The target is the putative mRNA interferase YoeB from Bacteroidota, or possibly one domain of it, and the binder is a 119-residue nanobody.

Target sequence: MSFGFTSQFKKDFKKLKSENSKLSSKVMELLFSIEDCLNRPLEGIGQPELLKGNLARCYSRRINQKHRLIYTYSSKDKIELISCYGHYSDK

Starting nanobody: EVQLQESGGGLVQAGGSLRLSCAASGRLLILYGMGWFRQAPGKEREFVAEILLIVDETYYADSVKGRFTISRDNAKNTVYLQMNSLKPEDTAVYYCAAVRVGPNYIIYWGQGTQVTVSS

Predicted structure:
């Protein structure tokens, strides 16, 4: 019943906060929704989706037009937060 | 829902040290920050120290800088306040606070723990 934070996620979060605190607040709203939807990973705000290809087994939720929250489930109730700056589809 | 469990208060002589603990409990907790406030008799509650849990950034009131250290347990929503070089002026009820940002801004308060610093 926990969230893990990668160093990339921490960098991204600070960057969002410094650019526009509403974006970092949106990230927190998405984390709240993930917590509420533990057994229903494709429900909640931010248009959750399961990614394919190089990001397989990662989930995405929309922060805004430019930014996505990327995360994965490392176990049933452990979630690893990977990144929240930029958009994965440009890769 | 978040509940805060405080511990570690007590009586200590001036110049001594004390460590306060605050554990946040609840199903799948994500907290923006946790911190400590204090209230001396007849005074307003004042900020002491805070840690922003997502980024591990800490902030201190000027009156405690260099003497108090806030830290966290990386495995759980628990924070500590290490209080060194205690002065009689530090005598107060110390309150833990936790902030959760979601659809609404929410602050959770502990019940407080008494710290008494004798001369």
């Amino acid at each position: 019943m926990s969230f893990g934070f990668t160093s990339q996620f921490k960098k991204d979060f600070k960057k969002l906060k410094s650019e526009n605190s509403k974006l970092s607040s949106k990230v927190m709203e998405l984390l709240f929704s993930i917590e509420d939807c533990l057994n229903r990973p494709l429900e909640g705000i931010g248009q959750p989706e399961l990614l394919k290809g190089n990001l397989a087994r990662c989930y995405s939720r929309r922060i805004n037009q430019k930014h996505r929250l990327i995360y994965t489930y490392s176990s049933k109730d452990k979630i690893e937060l990977i990144s929240c700056y930029g958009h994965y589809s440009d890769k | 829902e978040v509940q805060l469990q405080e511990s570690g208060g007590g009586l200590v002589q001036a110049g001594g040290s004390l460590r306060l603990s605050c554990a946040a409990s609840g199903r799948l907790l994500i907290l923006y920050g946790m911190g400590w406030f204090r209230q001396a008799p007849g005074k307003e509650r004042e900020f002491v120290a805070e840690i922003l849990l997502i980024v591990d950034e800490t902030y201190y009131a000027d009156s405690v800088k260099g003497r108090f250290t806030i830290s966290r347990d990386n495995a759980k929503n628990t924070v500590y306040l290490q209080m060194n070089s205690l002065k009689p002026e530090d005598t107060a009820v110390y309150y833990c606070a936790a902030v959760r940002v979601g659809p609404n801004y929410i602050i959770y308060w502990g019940q407080g723990t008494q710290v008494t610093v004798s001369s």

The site is mostly helical. It combines hydrophobic target residues, including F3, F5, F13, M28, L31 and F32, with charged ones such as K10, K14, K17, E29 and E35. Both chains are numbered sequentially, without an antibody numbering scheme, and all mutations are in the binder. Every structure and every effect on binding described here is computed rather than measured.

## Candidate 1: E57V and R100K

Together, E57V and R100K decrease the binder's predicted affinity for the target. In the starting design, E57 in CDR2 forms a salt bridge with target K14, while R100 in CDR3 lies against target F32 and pairs with E35. Valine removes the first charge, and lysine replaces a broad guanidinium group with a compact amine. The candidate cannot be placed reliably on the target, and either mutation could be responsible.

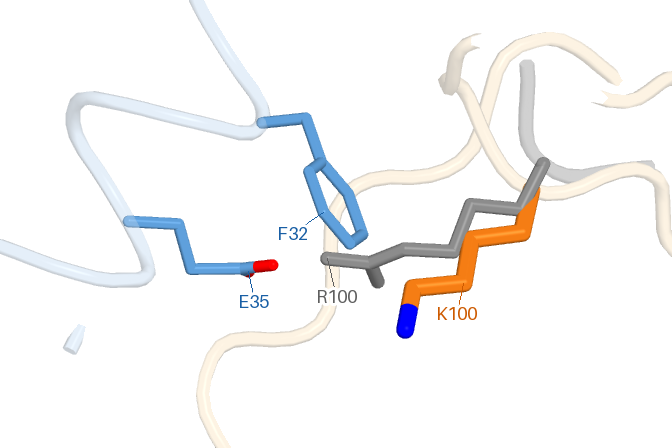
R100K near target F32 and E35, with the candidate laid onto the earlier pose, the old side chain in gray, the new one in orange and target residues in blue. The close-ups each come from a single predicted structure, whose polar contacts are dashed; the text counts only contacts that most of the models share.

## Candidate 2: V55I

V55I weakens predicted binding. V55 in CDR2 rests against target F13 and K14. Isoleucine adds only one carbon, which may suggest that space is limited, but the modelled complex is too uncertain to show a cause.

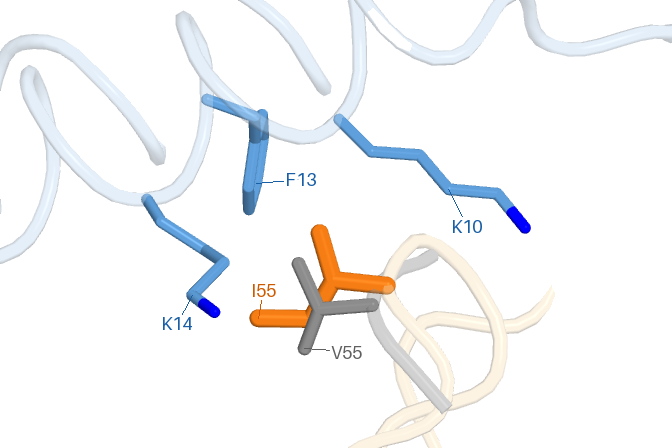
V55I beside target K10, F13 and K14.

## Candidate 3: L29S

The L29S candidate is predicted to bind more loosely than the best design so far, which is still the starting nanobody. L29 in CDR1 makes a backbone hydrogen bond with target E35. Serine could in principle keep that bond, and with no dependable binding geometry the contacts leave the loss unexplained.

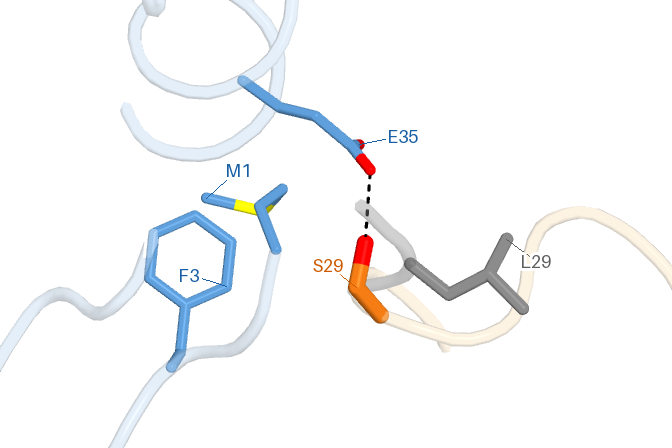
L29S with target M1, F3 and E35.

## Candidate 4: L29S and I30T

Combining L29S with I30T increases the binder's predicted affinity. S29 now touches target F3 and hydrogen-bonds to E35. Binder I30 contacted target F3 and L31 and made a backbone hydrogen bond with E35, whereas T30 sits against target L31 and F32. Nearby, binder R27 gains contact with target F32 and a salt bridge with E35.

The smaller, polar pair may let CDR1 settle differently around E35. Since L29S alone is unfavorable, the gain requires I30T, although I30T is not tested by itself. Both mutations are carried forward.

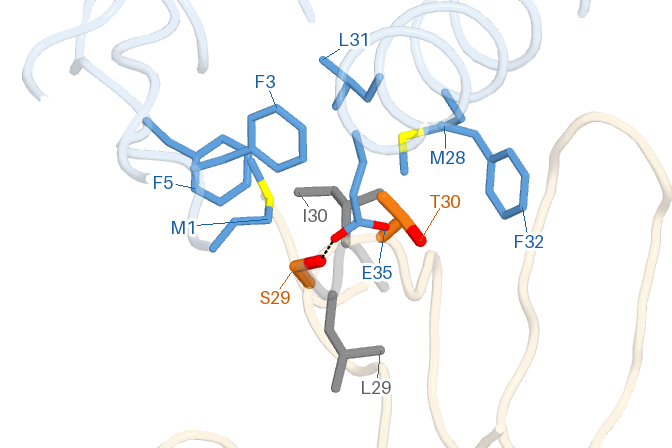
L29S and I30T among target M1, F3, F5, M28, L31, F32 and E35.

## Candidate 5: Y32F and L52Y

Y32F with L52Y weakens modelled binding. Y32 in CDR1 lies against target F13 and M28, and L52 in CDR2 contacts target K17. Phenylalanine keeps the ring but drops the hydroxyl, while tyrosine at 52 adds bulk. The candidate's position on the target is uncertain, and the two effects cannot be separated.

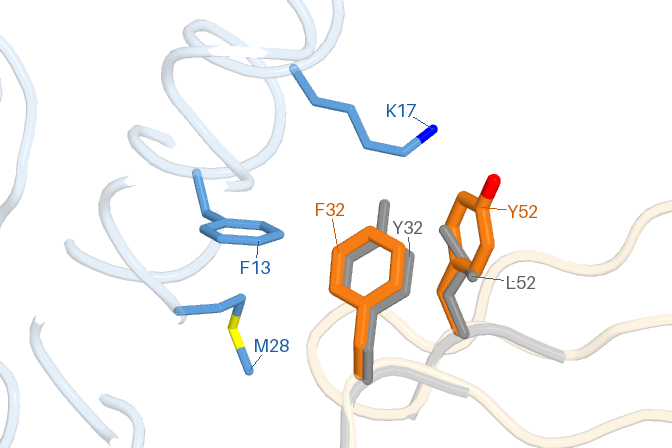
Y32F and L52Y near target F13, K17 and M28.

## Candidate 6: I54R and P103I

With I54R and P103I, the nanobody is predicted to be a much looser binder than the best design so far. I54 in CDR2 nestles among target F5, F13 and M28, and P103 in CDR3 rests on target F32. No reliable complex emerges. Placing a charge in a hydrophobic patch is a plausible cause, but losing proline's constraint on the loop could also contribute.

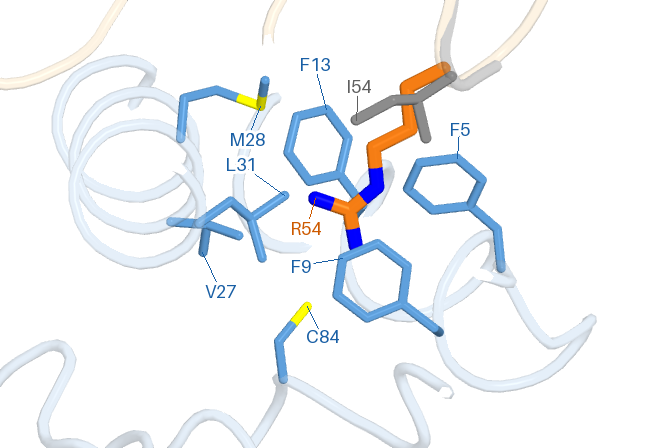
I54R, with the candidate laid onto the earlier pose, among target F5, F9, F13, V27, M28, L31 and C84.

## Candidate 7: G33S

G33S greatly increases the binder's predicted affinity. Neither glycine nor serine at this CDR1 position touches the target consistently, but binder I54 gains a contact with target F9. The effect therefore appears indirect: serine allows fewer backbone conformations than glycine and may steady the loops so that I54 seats more fully. The contacts alone do not establish this mechanism. G33S joins L29S and I30T in the best design so far.

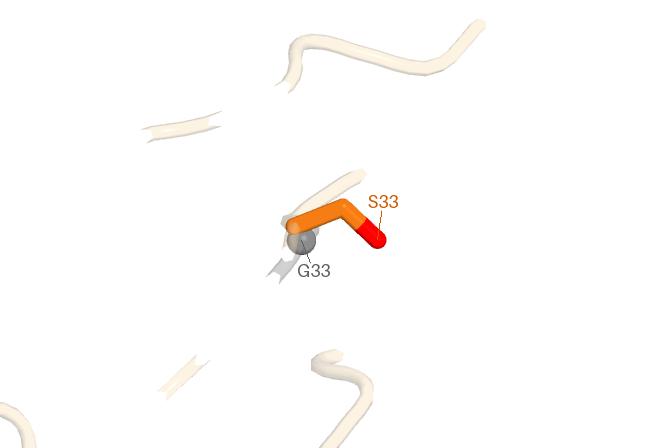
G33S, with no target residue close enough to be drawn.

## Candidate 8: V101L and P103D

V101L with P103D sharply weakens predicted binding. In CDR3, V101 contacts target S25 and M28, whereas L101 keeps only M28. D103 gives up proline's contact with target F32 and brings a negative charge close to target E29, which is likely repulsive. A salt bridge between binder E57 and target K17, present in the best design so far, also disappears. This pairing does not show how the loss divides between the mutations.

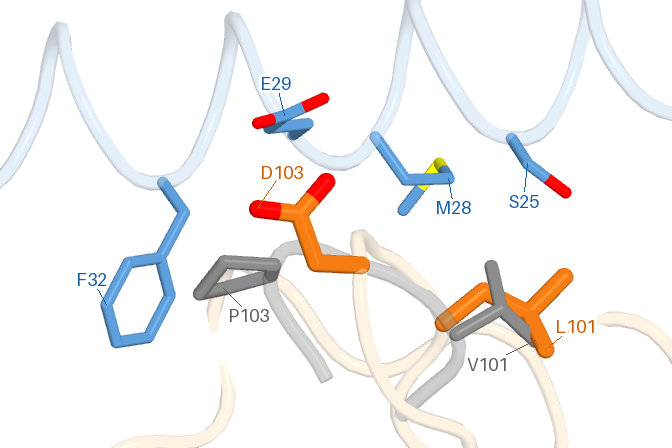
V101L and P103D near target S25, M28, E29 and F32.

## Candidate 9: P103D

The candidate carrying only P103D is also expected to bind far more loosely than the best design so far. Aspartate again trades the contact with target F32 for a position near target E29, and binder E57 again loses target K17. P103D is thus sufficient for a large loss, probably because a carboxylate suits neither the aromatic ring nor its acidic neighbor.

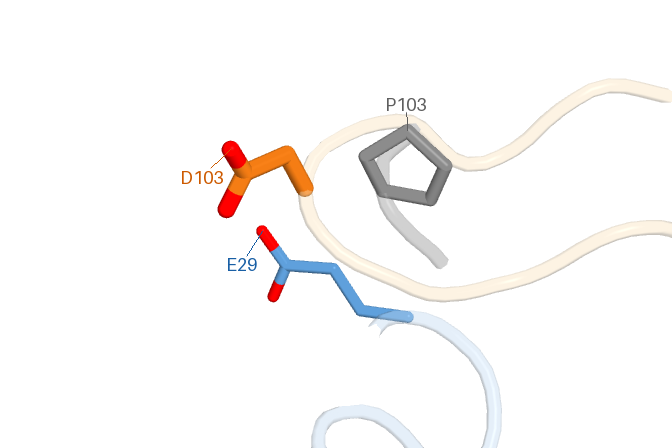
P103D near target E29, with the old binder laid onto the new pose.

## Candidate 10: V101L and G102P

Together, V101L and G102P greatly decrease predicted affinity. This time L101 keeps target S25 and loses M28. G102 only grazes target M28, E29 and F32, while P102 presses against E29. The bridge from binder E57 to target K17 is lost as well. The bulkier, stiffer CDR3 may shift the binder, though neither mutation is isolated here.

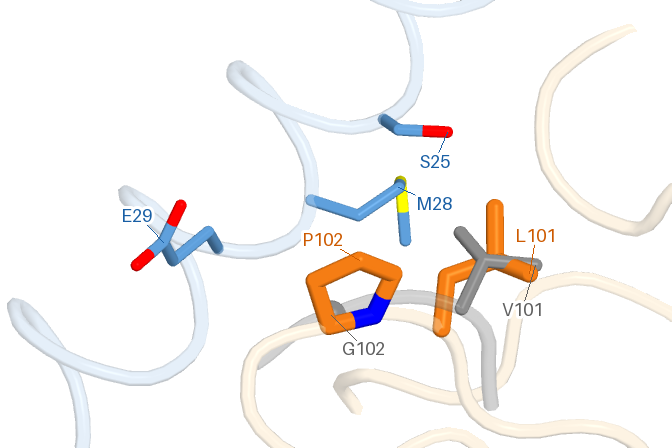
V101L and G102P beside target S25, M28 and E29.

## Candidate 11: Y32A and Y59E

Y32A with Y59E strongly weakens modelled binding. A32 still reaches target M28 but no longer F13. In CDR2, Y59 brushes target K17, and E59 makes no lasting contact despite its complementary charge. Binder E57 switches its salt bridge from target K17 to K14, and binder R27 loses a hydrogen bond to the backbone of target F32. Removing the ring at 32 plausibly leaves a gap, but Y59E may share responsibility.

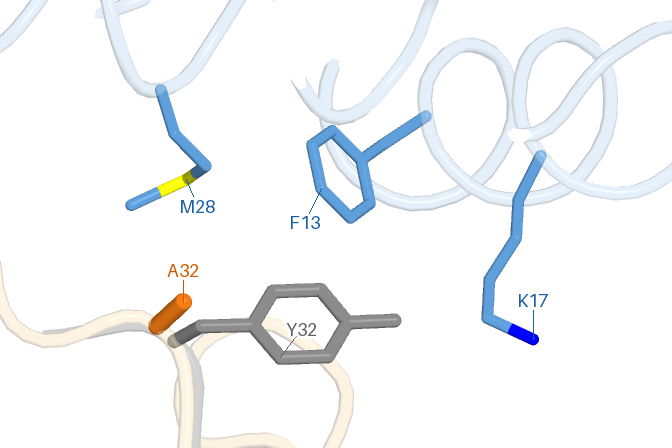
Y32A near target F13, K17 and M28.

## Candidate 12: L31V

L31V yields a much looser predicted binder than the best design so far. This CDR1 residue makes only glancing contact with target M28, as either leucine or valine, so the contacts do not explain the result. Leucine may support the loop in a way that the shorter, beta-branched valine cannot.

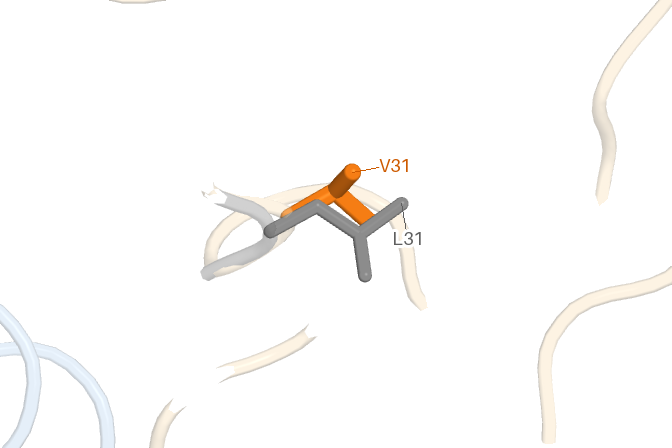
Binder mutation L31V, with no target residue near enough to be shown.

## Candidate 13: V55I and P103D

The combination of V55I and P103D greatly decreases the binder's predicted affinity. In the best design so far, V55 lies against target K10 and K14, and P103 against target F32. The candidate has no trustworthy placement. Each mutation has been unfavorable alone, and there is no sign that either offsets the other.

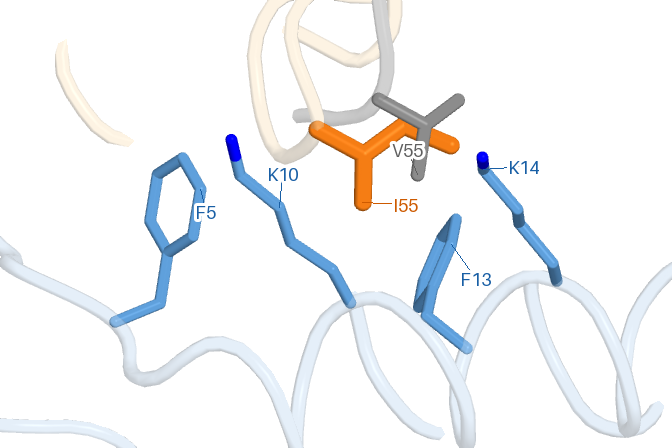
V55I among target F5, K10, F13 and K14.

## Candidate 14: T30W and I54W

T30W with I54W severely weakens predicted binding. T30 fits against target L31 and F32, and I54 against target F5, F9, F13 and M28. Tryptophan is hydrophobic but much larger than either, so crowding at one or both positions is a reasonable inference. The complex is too poorly defined to confirm it.

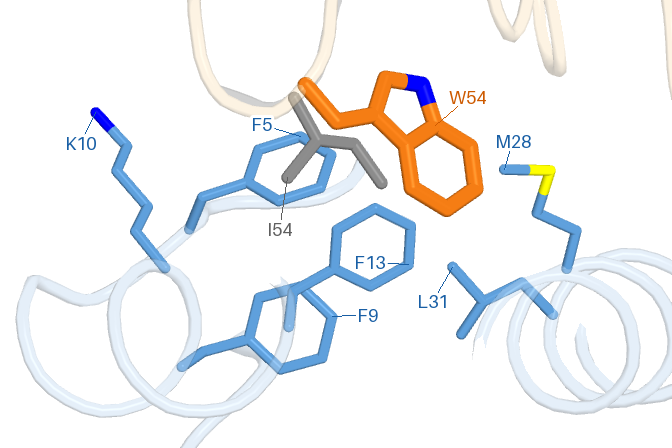
I54W among target F5, F9, K10, F13, M28 and L31.

## Candidate 15: G102P

With G102P alone, the nanobody is predicted to bind far more loosely than the best design so far. Proline turns glycine's light touch into firmer contact with target M28 and E29, yet the bridge from binder E57 to target K17 is lost. Closer contact is not necessarily a better fit: this position may need glycine's small size or backbone freedom. The result also shows that the loss in candidate 10 does not require V101L.

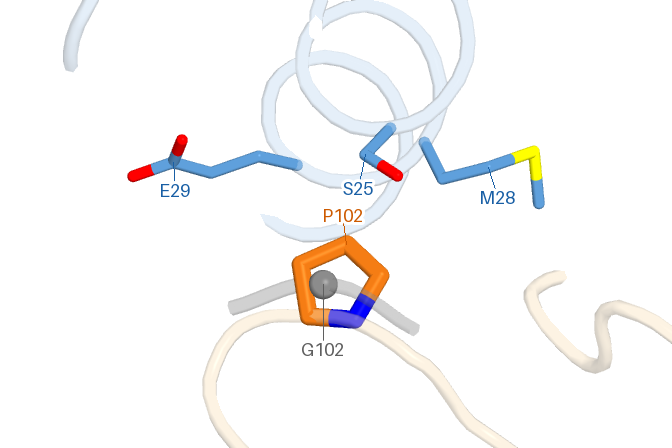
G102P beside target S25, M28 and E29.

## Candidate 16: Y32I

Y32I greatly decreases the binder's predicted affinity. Tyrosine spans target F13 and M28, whereas the isoleucine candidate cannot be positioned with confidence. Hydrophobicity alone seems insufficient here. Tyrosine's shape and reach may both matter, since the candidates carrying alanine or phenylalanine also fare worse, although each has a second mutation.

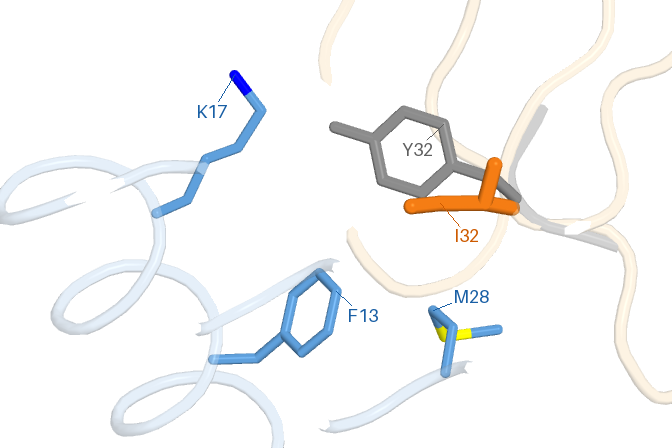
Y32I near target F13, K17 and M28.

## Candidate 17: V55I and G102P

V55I with G102P sharply weakens modelled binding. I55 contacts target F13 and K14, where valine contacted K10 and K14. P102 again lies against target M28 and E29, and binder E57 again loses target K17. The pattern resembles that of G102P alone, so the contribution of V55I is unclear.

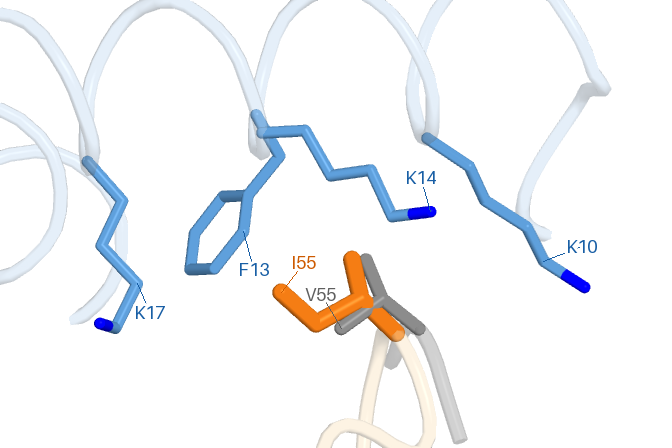
V55I with target K10, F13, K14 and K17.

## Candidate 18: P103D and I107D

The candidate with P103D and I107D is expected to be a much looser binder than the best design so far. P103D removes the proline that rests on target F32, while I107, also in CDR3, has no persistent target contact to lose. The binding geometry is unresolved. Because P103D alone causes a large loss, little can be concluded about I107D.

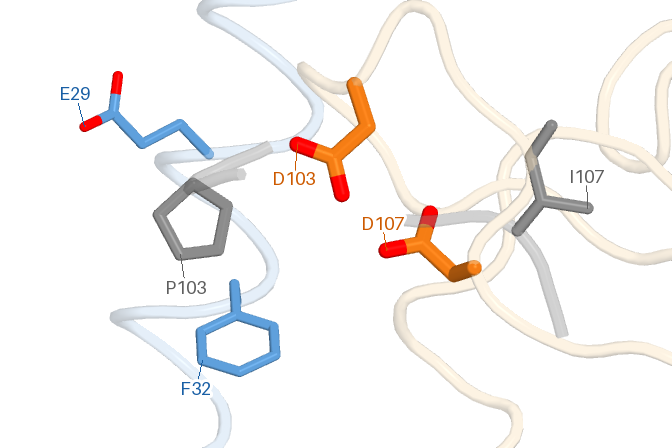
P103D and I107D, with the candidate laid onto the earlier pose, shown with target E29 and F32.

## The best design

Candidate 7, carrying L29S, I30T and G33S, is the best design overall. Its predicted binding is far stronger than that of the starting nanobody, and its interface is modelled with confidence.

Final sequence: EVQLQESGGGLVQAGGSLRLSCAASGRLSTLYSMGWFRQAPGKEREFVAEILLIVDETYYADSVKGRFTISRDNAKNTVYLQMNSLKPEDTAVYYCAAVRVGPNYIIYWGQGTQVTVSS

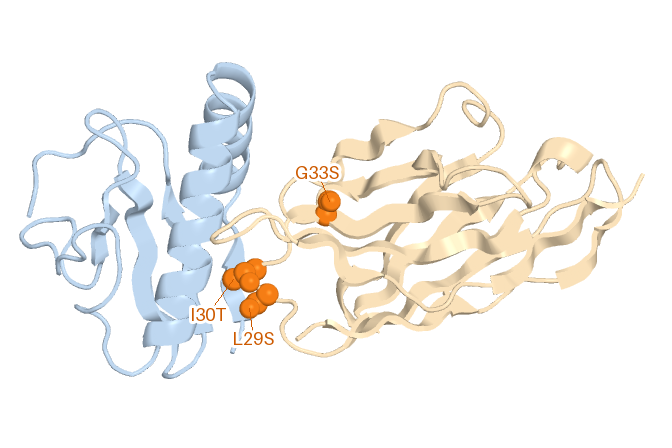
The whole final complex, with the target in pale blue, the binder in pale orange and the side chains that differ from the start as orange spheres.

## What the target wants from a binder

The predictions favor a closely fitted hydrophobic center. Binder I54 meets target F5, F9, F13 and M28, and Y32 covers F13 and M28. Compact nonpolar residues surround them: V55 against target K10 and K14, L52 against K17, V101 against S25 and M28, and P103, alongside R100, against F32.

At the edges, the models favor polar side chains. Binder R27 forms salt bridges with target E35 and D36 and hydrogen-bonds to the backbone of F32, while E57 pairs with target K17. Serine at 29 and threonine at 30 are favored as a pair, with S29 bonding to target E35 and T30 contacting target L31 and F32. Positions with little or no direct contact also matter, and the preferred residues there are L31, S33 and G102.

The clearest changes to avoid are those predicted to weaken binding on their own: aspartate at 103 near target E29, proline at 102, valine at 31, isoleucine at 32 or 55, and serine at 29 without T30. The predictions also argue against charge or extra bulk at 54, although that evidence comes only from paired mutations.